Substitutions in an antibody Fv modelled against a DUF2732 family protein

The starting design is an antibody Fv that sits against a largely helical face of a DUF2732 family protein from Hyphomicrobiales. All structures and outcomes here reflect a computational view of the interface, not laboratory measurement.

Target: MSGQVIAFPAAHLRAQIVDAARMLSETHGEAANTAYRTLMRTMADRLIAMGLSQGEMRQQILEFQGAVQLEMMAQCEREQA

Starting design: VH: QVQLVQSGAEVKKPGSSVKVSCKASGGPFLLQLISWVRQAPGQGLEWMGWIFSYDGETNYAQKFQGRVIITADESSNTAYMELNSLKSEDTAVYYCAKAIVLSADGSPNTITFIPLIWGQGTMVTVSS VL: DIVLTQTPLSLPVSLGDQASISCRSSQSVLNSKGNIRFHWYLQKPGQSPKLLIYKVSERLSGVPDRFSGSGSGTDFTLKISRVEAEDLGVYFCSQGDHTDRITFGAGTKLELK

Predicted structure:
Amino acid sequence: MSGQVIAFPAAHLRAQIVDAARMLSETHGEAANTAYRTLMRTMADRLIAMGLSQGEMRQQILEFQGAVQLEMMAQCEREQA
Amino acid sequence: QVQLVQSGAEVKKPGSSVKVSCKASGGPFLLQLISWVRQAPGQGLEWMGWIFSYDGETNYAQKFQGRVIITADESSNTAYMELNSLKSEDTAVYYCAKAIVLSADGSPNTITFIPLIWGQGTMVTVSS
Amino acid sequence: DIVLTQTPLSLPVSLGDQASISCRSSQSVLNSKGNIRFHWYLQKPGQSPKLLIYKVSERLSGVPDRFSGSGSGTDFTLKISRVEAEDLGVYFCSQGDHTDRITFGAGTKLELK
Repeated sequence: MSGQVIAFPAAHLRAQIVDAARMLSETHGEAANTAYRTLMRTMADRLIAMGLSQGEMRQQILEFQGAVQLEMMAQCEREQA
Repeated sequence: QVQLVQSGAEVKKPGSSVKVSCKASGGPFLLQLISWVRQAPGQGLEWMGWIFSYDGETNYAQKFQGRVIITADESSNTAYMELNSLKSEDTAVYYCAKAIVLSADGSPNTITFIPLIWGQGTMVTVSS
Repeated sequence: DIVLTQTPLSLPVSLGDQASISCRSSQSVLNSKGNIRFHWYLQKPGQSPKLLIYKVSERLSGVPDRFSGSGSGTDFTLKISRVEAEDLGVYFCSQGDHTDRITFGAGTKLELK
């Protein structure tokens, strides 16, 4: 029960990033936006409840979104092969 | 993929203001980091500021502090940049860009801020 | 502010040539873990900038492997091993993070001789 700094370890979240990227690539319109916005809002609320500051939560959410965005682009390029 | 669509070209008089819109469409609408960058004719790129749309936090380049107001409406996935007290030197193409944040190992001291998805640009001409 | 100085400002080439573009920062953009705050963009005529290389050397998905980035400290280089017509335009180096200012180099115009 240590007071470790909470960060996004890349390997731990990889499956979630890949799954989110796939979902967003396959789902269109407002339904996709609502689902992803809900996921991000839930994640932000969880991080705050775990004790992160607003700034720490913001960094974690933005890093996850960046990873998802890059994965969507990589998935798109793989589909062209 | 997200596309950023900006409002149309504007012609303004010195001393007036301009408000450019930037709407995200065609992809996920997330907690967004939207940056504004301008490019005067024949010149390089000049960063103006950013907004984190989730909580409305902004950061402005010192050059524009006091003249620029960046806002966002998360429900409509639209960001706005307002530049006041226009001068002829403000004639430029104004871009919005969705930025991402990456780190080398997840540590805060290794992060980088990268404008990634760019709007088409909005020409603002300031002439007397 | 960190100033990025690009050289050359104009780089005339023939198709198939190797091209090399330098960018020097007025201060180190290294953090304790490497050179992750440095990026390259291409702007073709009439278009918005497009990211090519991020974190010094990482190609964005879809960017051909003829593009490579390298450097450390204050000195960074973009190389194109065989220039193609679609590579013509203005290249900008860039640095910054979400808590700091973003700055760009003045640009290098890659153009046909």

Numbering is sequential along each chain, and binder residues are marked HC (heavy chain) or LC (light chain). HC Ile100, Val101, Leu102 and Leu116 of CDR-H3 lie along the target helix from Leu62 to Met73. CDR-H2 meets target Arg58 and Leu62, CDR-H1 reaches Leu24, Asn33 and Tyr36, and the LC covers Leu70, Met73, Ala74 and Glu77.

The first design combines HC F52K and S107N. HC Phe52 rests on target Arg58 and Leu62, while HC Ser107 grazes Gln59. The pair probably leaves the binder holding the target more tightly, and it becomes the current lead. Neither new residue makes a steady contact, but the pose shifts and HC Tyr54 settles onto Arg58 and Leu62. Removing the phenyl ring may allow this reseating, although neither substitution is tested alone.

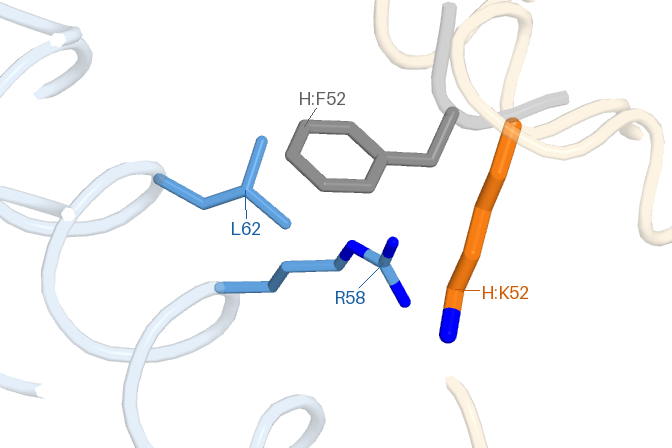
HC F52K near target Arg58 and Leu62, with the old side chain gray, the new one orange and the target blue. Here and below, any dashes link polar atoms that lie close in one sampled model; some don't hold up in repeat predictions, and the text doesn't count them.

The second design adds HC L33V and I111T. HC Leu33 has no steady target contact, and HC Ile111 packs against target Gln59. Predicted affinity improves over the current lead, and both substitutions are kept. HC Val33 stays off the target, while HC Thr111 brushes Gln59 and Glu63. A small hydroxyl side chain may suit these polar neighbours, but the contacts do not explain the gain.

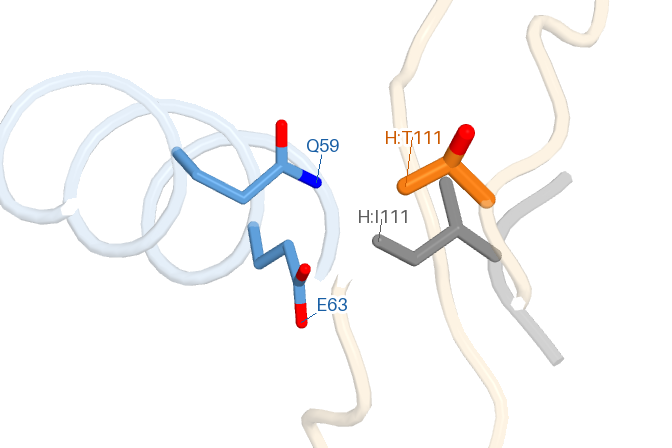
HC I111T beside target Gln59 and Glu63.

The third design carries HC P28L and V101A, replacing residues that touch target Leu24 and Leu62, respectively. Compared with the current lead, it produces looser predicted binding and is set aside. HC Leu28 lies against Asn33 and Arg37, and HC Ala101 against Glu63. HC Phe113 takes up Leu62, but LC Tyr54 loses Leu70. Both substituted positions trade nonpolar partners for polar ones, which may account for the decline.

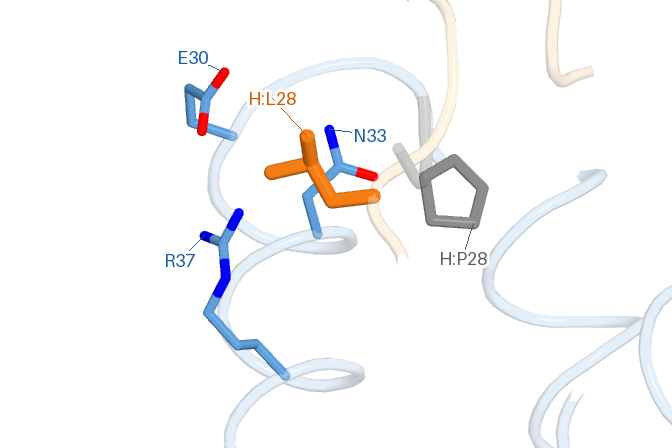
HC P28L with target Glu30, Asn33 and Arg37, the old binder overlaid on the new pose.

The fourth design pairs HC I100R with LC S61D. HC Ile100 sits on target Gly66, Gln69 and Leu70, and LC Ser61 touches Ala74. These substitutions are predicted to make the binder bind far worse, and they are discarded. No reliable pose emerges, so any explanation rests on the earlier structure. A long, charged arginine probably fits poorly on the glycine and leucine patch, and the aspartate could be repelled by target Glu77. Either or both may be responsible.

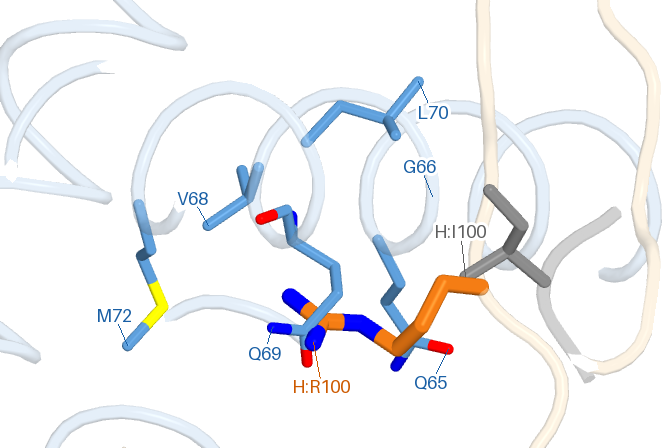
HC I100R overlaid on the earlier pose, near target Gly66, Gln69 and Leu70.

The fifth design introduces HC L30G and K52Y. HC Leu30 contacts target Tyr36, whereas HC Lys52 has no steady partner. The combination probably impairs binding, so the current lead stands. HC Gly30 forms a backbone hydrogen bond to Gln65, HC Tyr52 covers Arg58 and Leu62, and HC Asp55 gains a salt bridge to Arg58. However, HC Leu102 loses Leu70. As the first design also suggests, a ring at HC position 52 may favor a less suitable pose despite its local contacts.

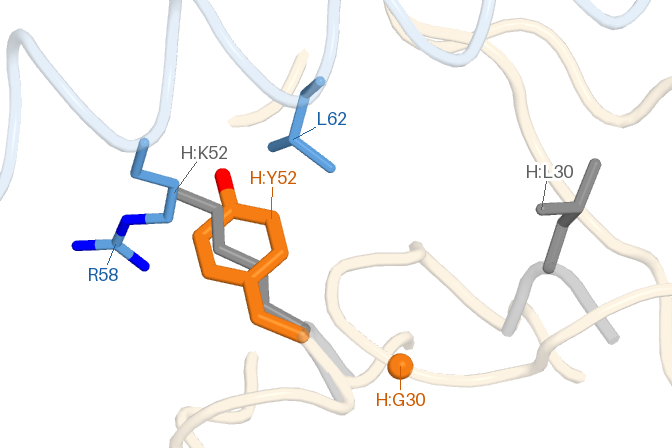
HC L30G and K52Y, with target Arg58 and Leu62 drawn and the old binder overlaid on the new pose.

The sixth design combines HC L30G with LC K33D, removing the leucine on target Tyr36 and reversing a charge with no steady target partner. Relative to the current lead, predicted binding is essentially unchanged, and the pair is not retained. Neither new residue engages the target. HC Phe29 moves onto Leu24 and Tyr36, and HC Pro28 onto Asn33, perhaps compensating for the leucine. This tolerance casts more suspicion on K52Y in the fifth design.

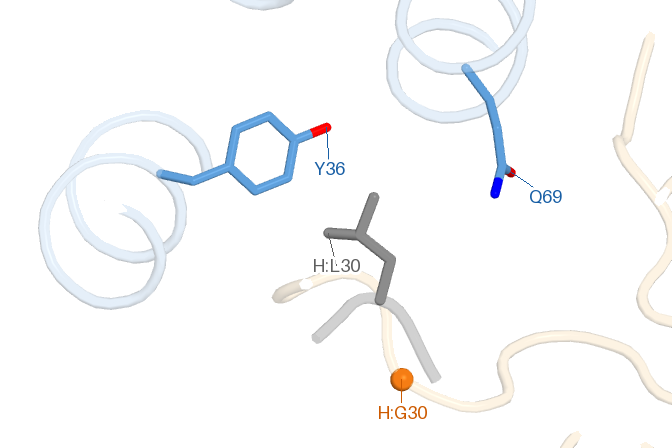
HC L30G near target Tyr36 and Gln69.

The seventh design makes HC G106Y and T111I. HC Gly106 skims target Gln60 and Glu63, and HC Thr111 skims Gln59 and Glu63. The binder probably holds the target about as tightly as before, and the current lead remains. HC Tyr106 lies against Gln60 and Glu63 and makes a backbone hydrogen bond to Gln59. HC Ile111 regains Gln59, and HC Ser103 gains a backbone hydrogen bond to Glu63. Added contact with exposed polar residues may merely repay the cost of displacing water. The result also leaves threonine's part in the second design uncertain.

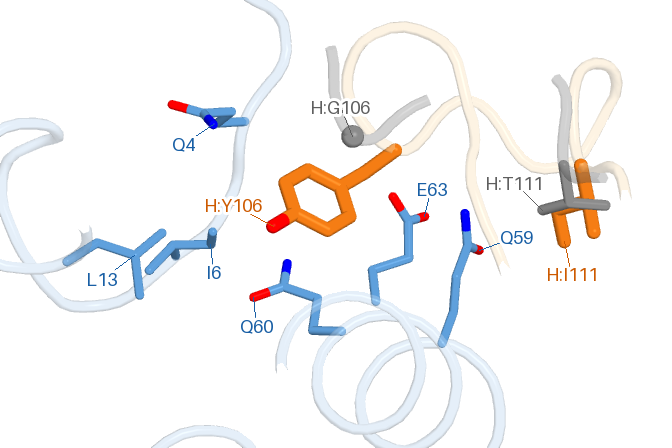
HC G106Y and T111I near target Gln59, Gln60 and Glu63.

The eighth design introduces HC Q32P and A99T. HC Gln32 only grazes target Leu62 and Gln65, and HC Ala99 has no steady contact. Predicted affinity rises, making this design the current lead. HC Pro32 packs against Leu62 and Gln65, and HC Leu30 gains Leu24. Proline plausibly stiffens CDR-H1 while offering a compact nonpolar surface. HC Thr99 stays off the target, though it could contribute indirectly.

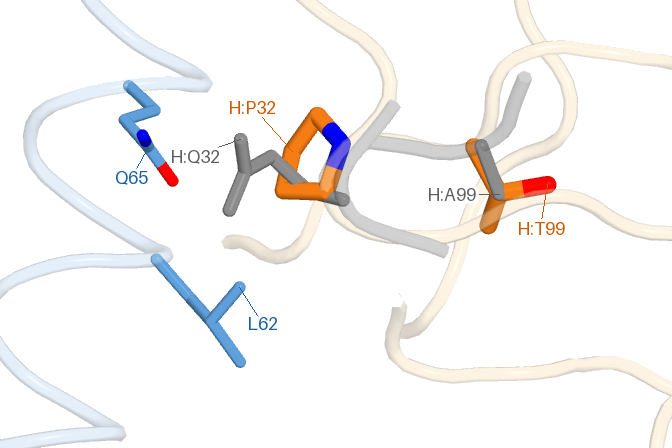
HC Q32P and A99T, with target Leu62 and Gln65.

The ninth design carries LC Y54F and S61R. LC Tyr54 rests on target Leu70, and LC Ser61 on Ala74 and Glu77. Against the current lead, the pair gives looser predicted binding and is dropped. Both new residues keep those partners, but LC Arg61 brings a positive charge close to target Arg78. HC Leu30 also loses Leu24, and HC Pro32 loses Gln65. Repulsion is a plausible cause, although the missing tyrosine hydroxyl may matter too.

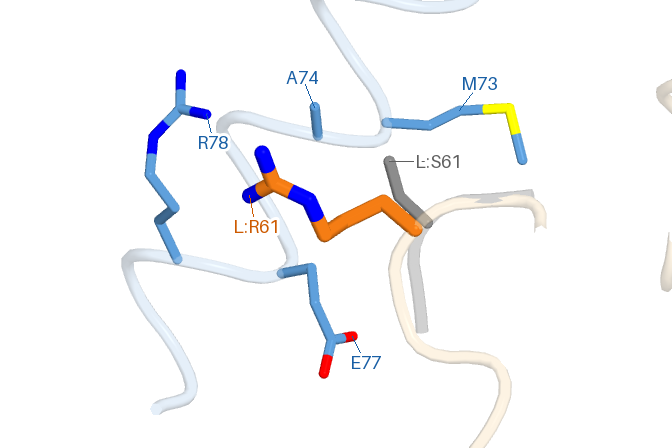
LC S61R with target Met73, Ala74, Glu77 and Arg78.

The tenth design pairs HC L30G with D105E. HC Leu30 now touches target Leu24, Tyr36 and Met72, while HC Asp105 has no steady contact. The substitutions are predicted to make the binder bind no differently, and they are not adopted. Neither new residue engages the target. With no replacement contacts evident, the leucine appears less important than its packing suggests.

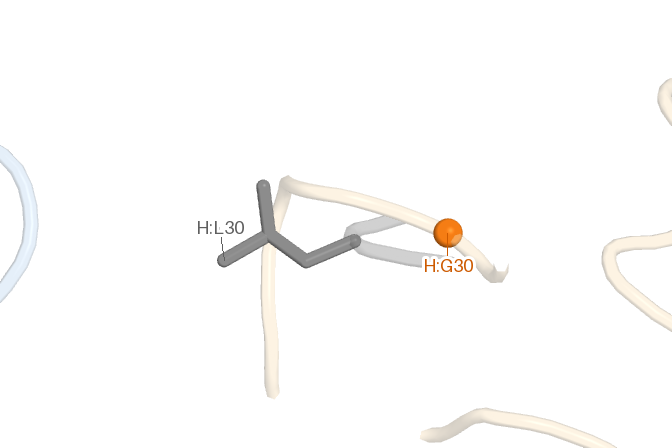
HC L30G, with the old binder overlaid on the new pose and no target residue close enough to draw.

The eleventh design makes HC F29Y and V101S. HC Phe29 brushes target Asn33 and Tyr36, and HC Val101 contacts Leu62. The pair probably makes little difference to binding, and the current lead is kept. HC Tyr29 forms a backbone hydrogen bond to Asn33, and HC Ser101 hydrogen bonds to Gln59, while HC Leu30 loses Leu24. The new polar interactions may offset the lost nonpolar packing.

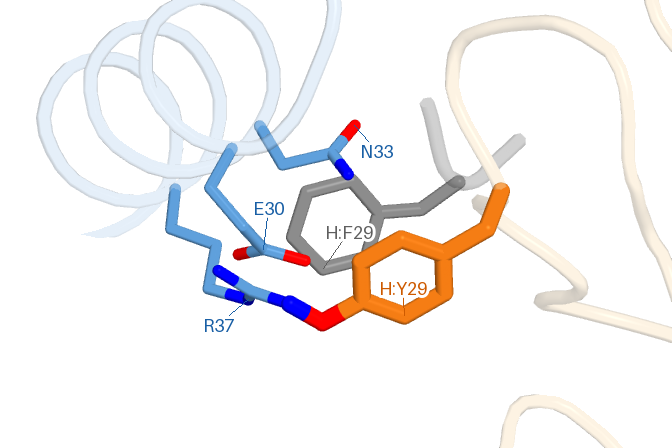
HC F29Y near target Glu30, Asn33 and Arg37.

The twelfth design combines HC L30G and G106R. HC Leu30 lies on target Leu24, Tyr36 and Met72, and HC Gly106 skims Phe8 and Glu63. Relative to the current lead, predicted binding holds steady, and neither substitution is kept. HC Gly30 makes no steady contact, but HC Phe29 fills in against Leu24, Tyr36 and Gln69. HC Arg106 only brushes Gln4, Phe8, Leu13, Gln60 and Glu63, apparently too loosely to help.

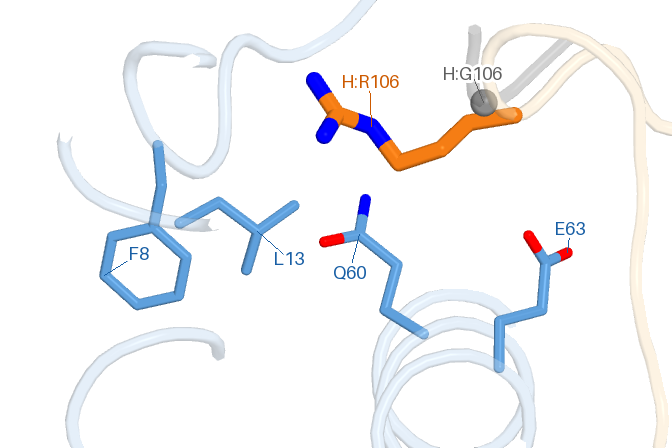
HC G106R near target Phe8, Leu13, Gln60 and Glu63.

The thirteenth design carries HC V101N and G106S, replacing the valine on target Leu62 and the glycine near Phe8 and Glu63. This probably leaves the binder holding less tightly, and it is set aside. HC Asn101 exchanges Leu62 for a hydrogen bond to Gln59, and HC Ser106 has no steady partner. Serine at HC position 101 makes the same exchange without a net decline, so lost packing is an incomplete explanation. Asparagine's larger size or the accompanying substitutions may make the difference.

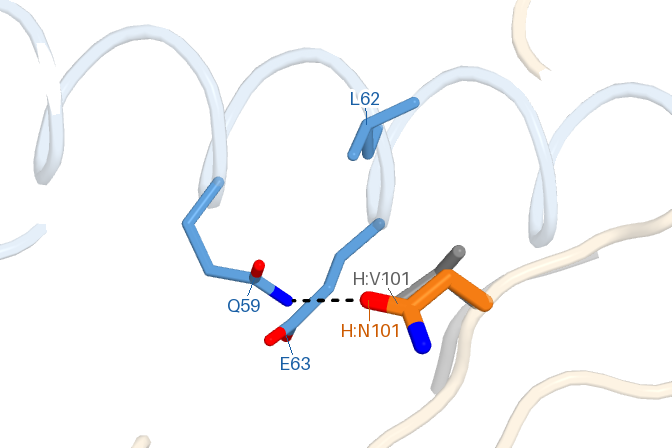
HC V101N with target Gln59, Leu62 and Glu63.

The fourteenth design introduces HC L30M and L116M. HC Leu30 contacts target Leu24, Tyr36 and Met72, and HC Leu116 contacts Met73. Predicted affinity shows no real departure from the current lead, which stays in place. HC Met30 lies against Tyr36 and Arg37, while HC Met116 spreads across Gln69, Leu70 and Met73. Methionine preserves nonpolar character and probably just redistributes the packing.

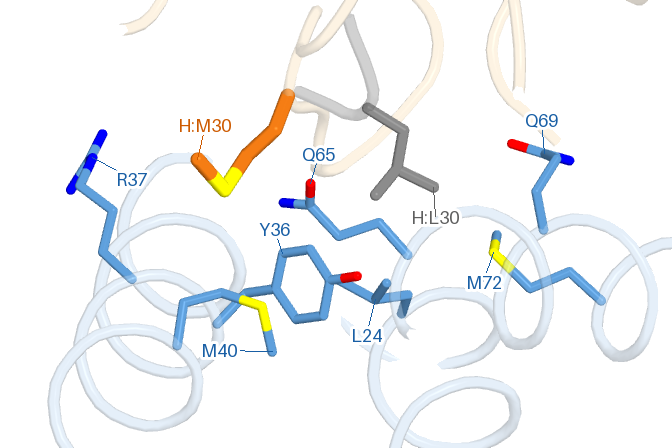
HC L30M with target Leu24, Tyr36, Arg37 and Met72.

The fifteenth design makes HC P108L and T111H. HC Pro108 has no steady contact, whereas HC Thr111 now hydrogen bonds to target Gln59. The pair produces roughly equivalent predicted binding and is not carried forward. HC Leu108 reaches Gln60 and HC Leu102 gains Gly66, but HC His111 only grazes Gln59 and Glu63, and HC Pro32 loses Gln65. These gains and losses may cancel.

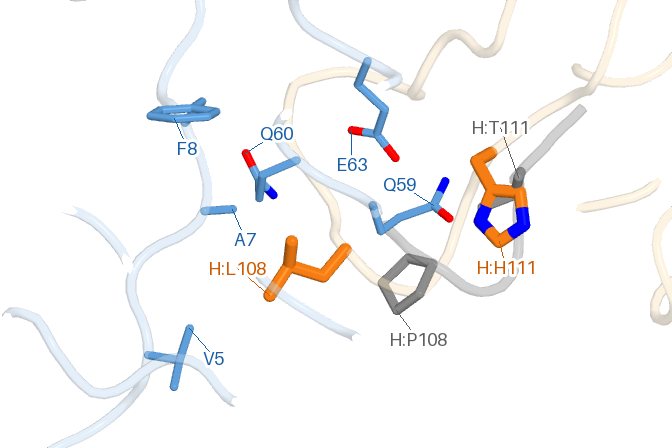
HC P108L and T111H near target Phe8, Gln59, Gln60 and Glu63.

The best design overall is the eighth, carrying HC Q32P, L33V, F52K, A99T, S107N and I111T. Its interface is modelled with confidence, and it is predicted to bind far better than the starting design.

Final design: VH: QVQLVQSGAEVKKPGSSVKVSCKASGGPFLLPVISWVRQAPGQGLEWMGWIKSYDGETNYAQKFQGRVIITADESSNTAYMELNSLKSEDTAVYYCAKTIVLSADGNPNTTTFIPLIWGQGTMVTVSS VL: DIVLTQTPLSLPVSLGDQASISCRSSQSVLNSKGNIRFHWYLQKPGQSPKLLIYKVSERLSGVPDRFSGSGSGTDFTLKISRVEAEDLGVYFCSQGDHTDRITFGAGTKLELK

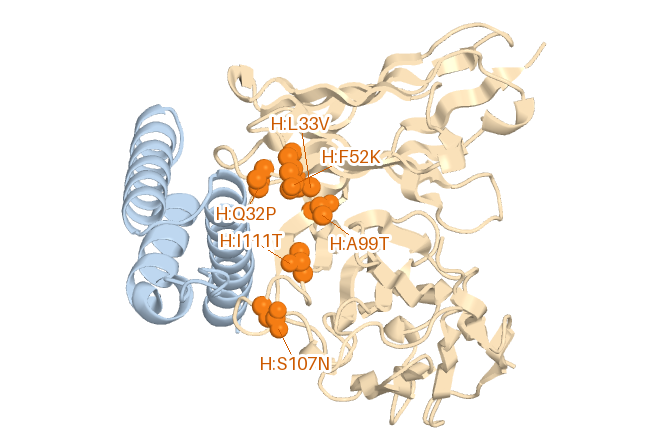
The final complex, with the target pale blue, the binder pale orange and side chains that differ from the start as orange spheres.

For this target, the predictions favor nonpolar coverage of the helix from Leu62 to Met73. HC Ile100 and Leu102 cover the region around Gly66 and Leu70, supported by LC Tyr54. HC Leu116 and LC Leu60 meet Met73, and the compact HC Pro32 and Val101 meet Leu62, which HC Lys52 also touches in the final model. Polar partners line this strip: HC Asp55 pairs with target Arg58, Thr111 with Gln59, Ser103 with Glu63 and Lys98 with Gln69. HC positions 30, 106 and 111 accept varied side chains, and extra contacts there bring no predicted gain.

The predictions favor keeping HC position 100 nonpolar and LC position 61 small and neutral. They argue against charge at either site, an aromatic ring at HC position 52, and alanine or asparagine at HC position 101. Each of these preferences is inferred from paired substitutions, so the contribution of any single residue remains uncertain.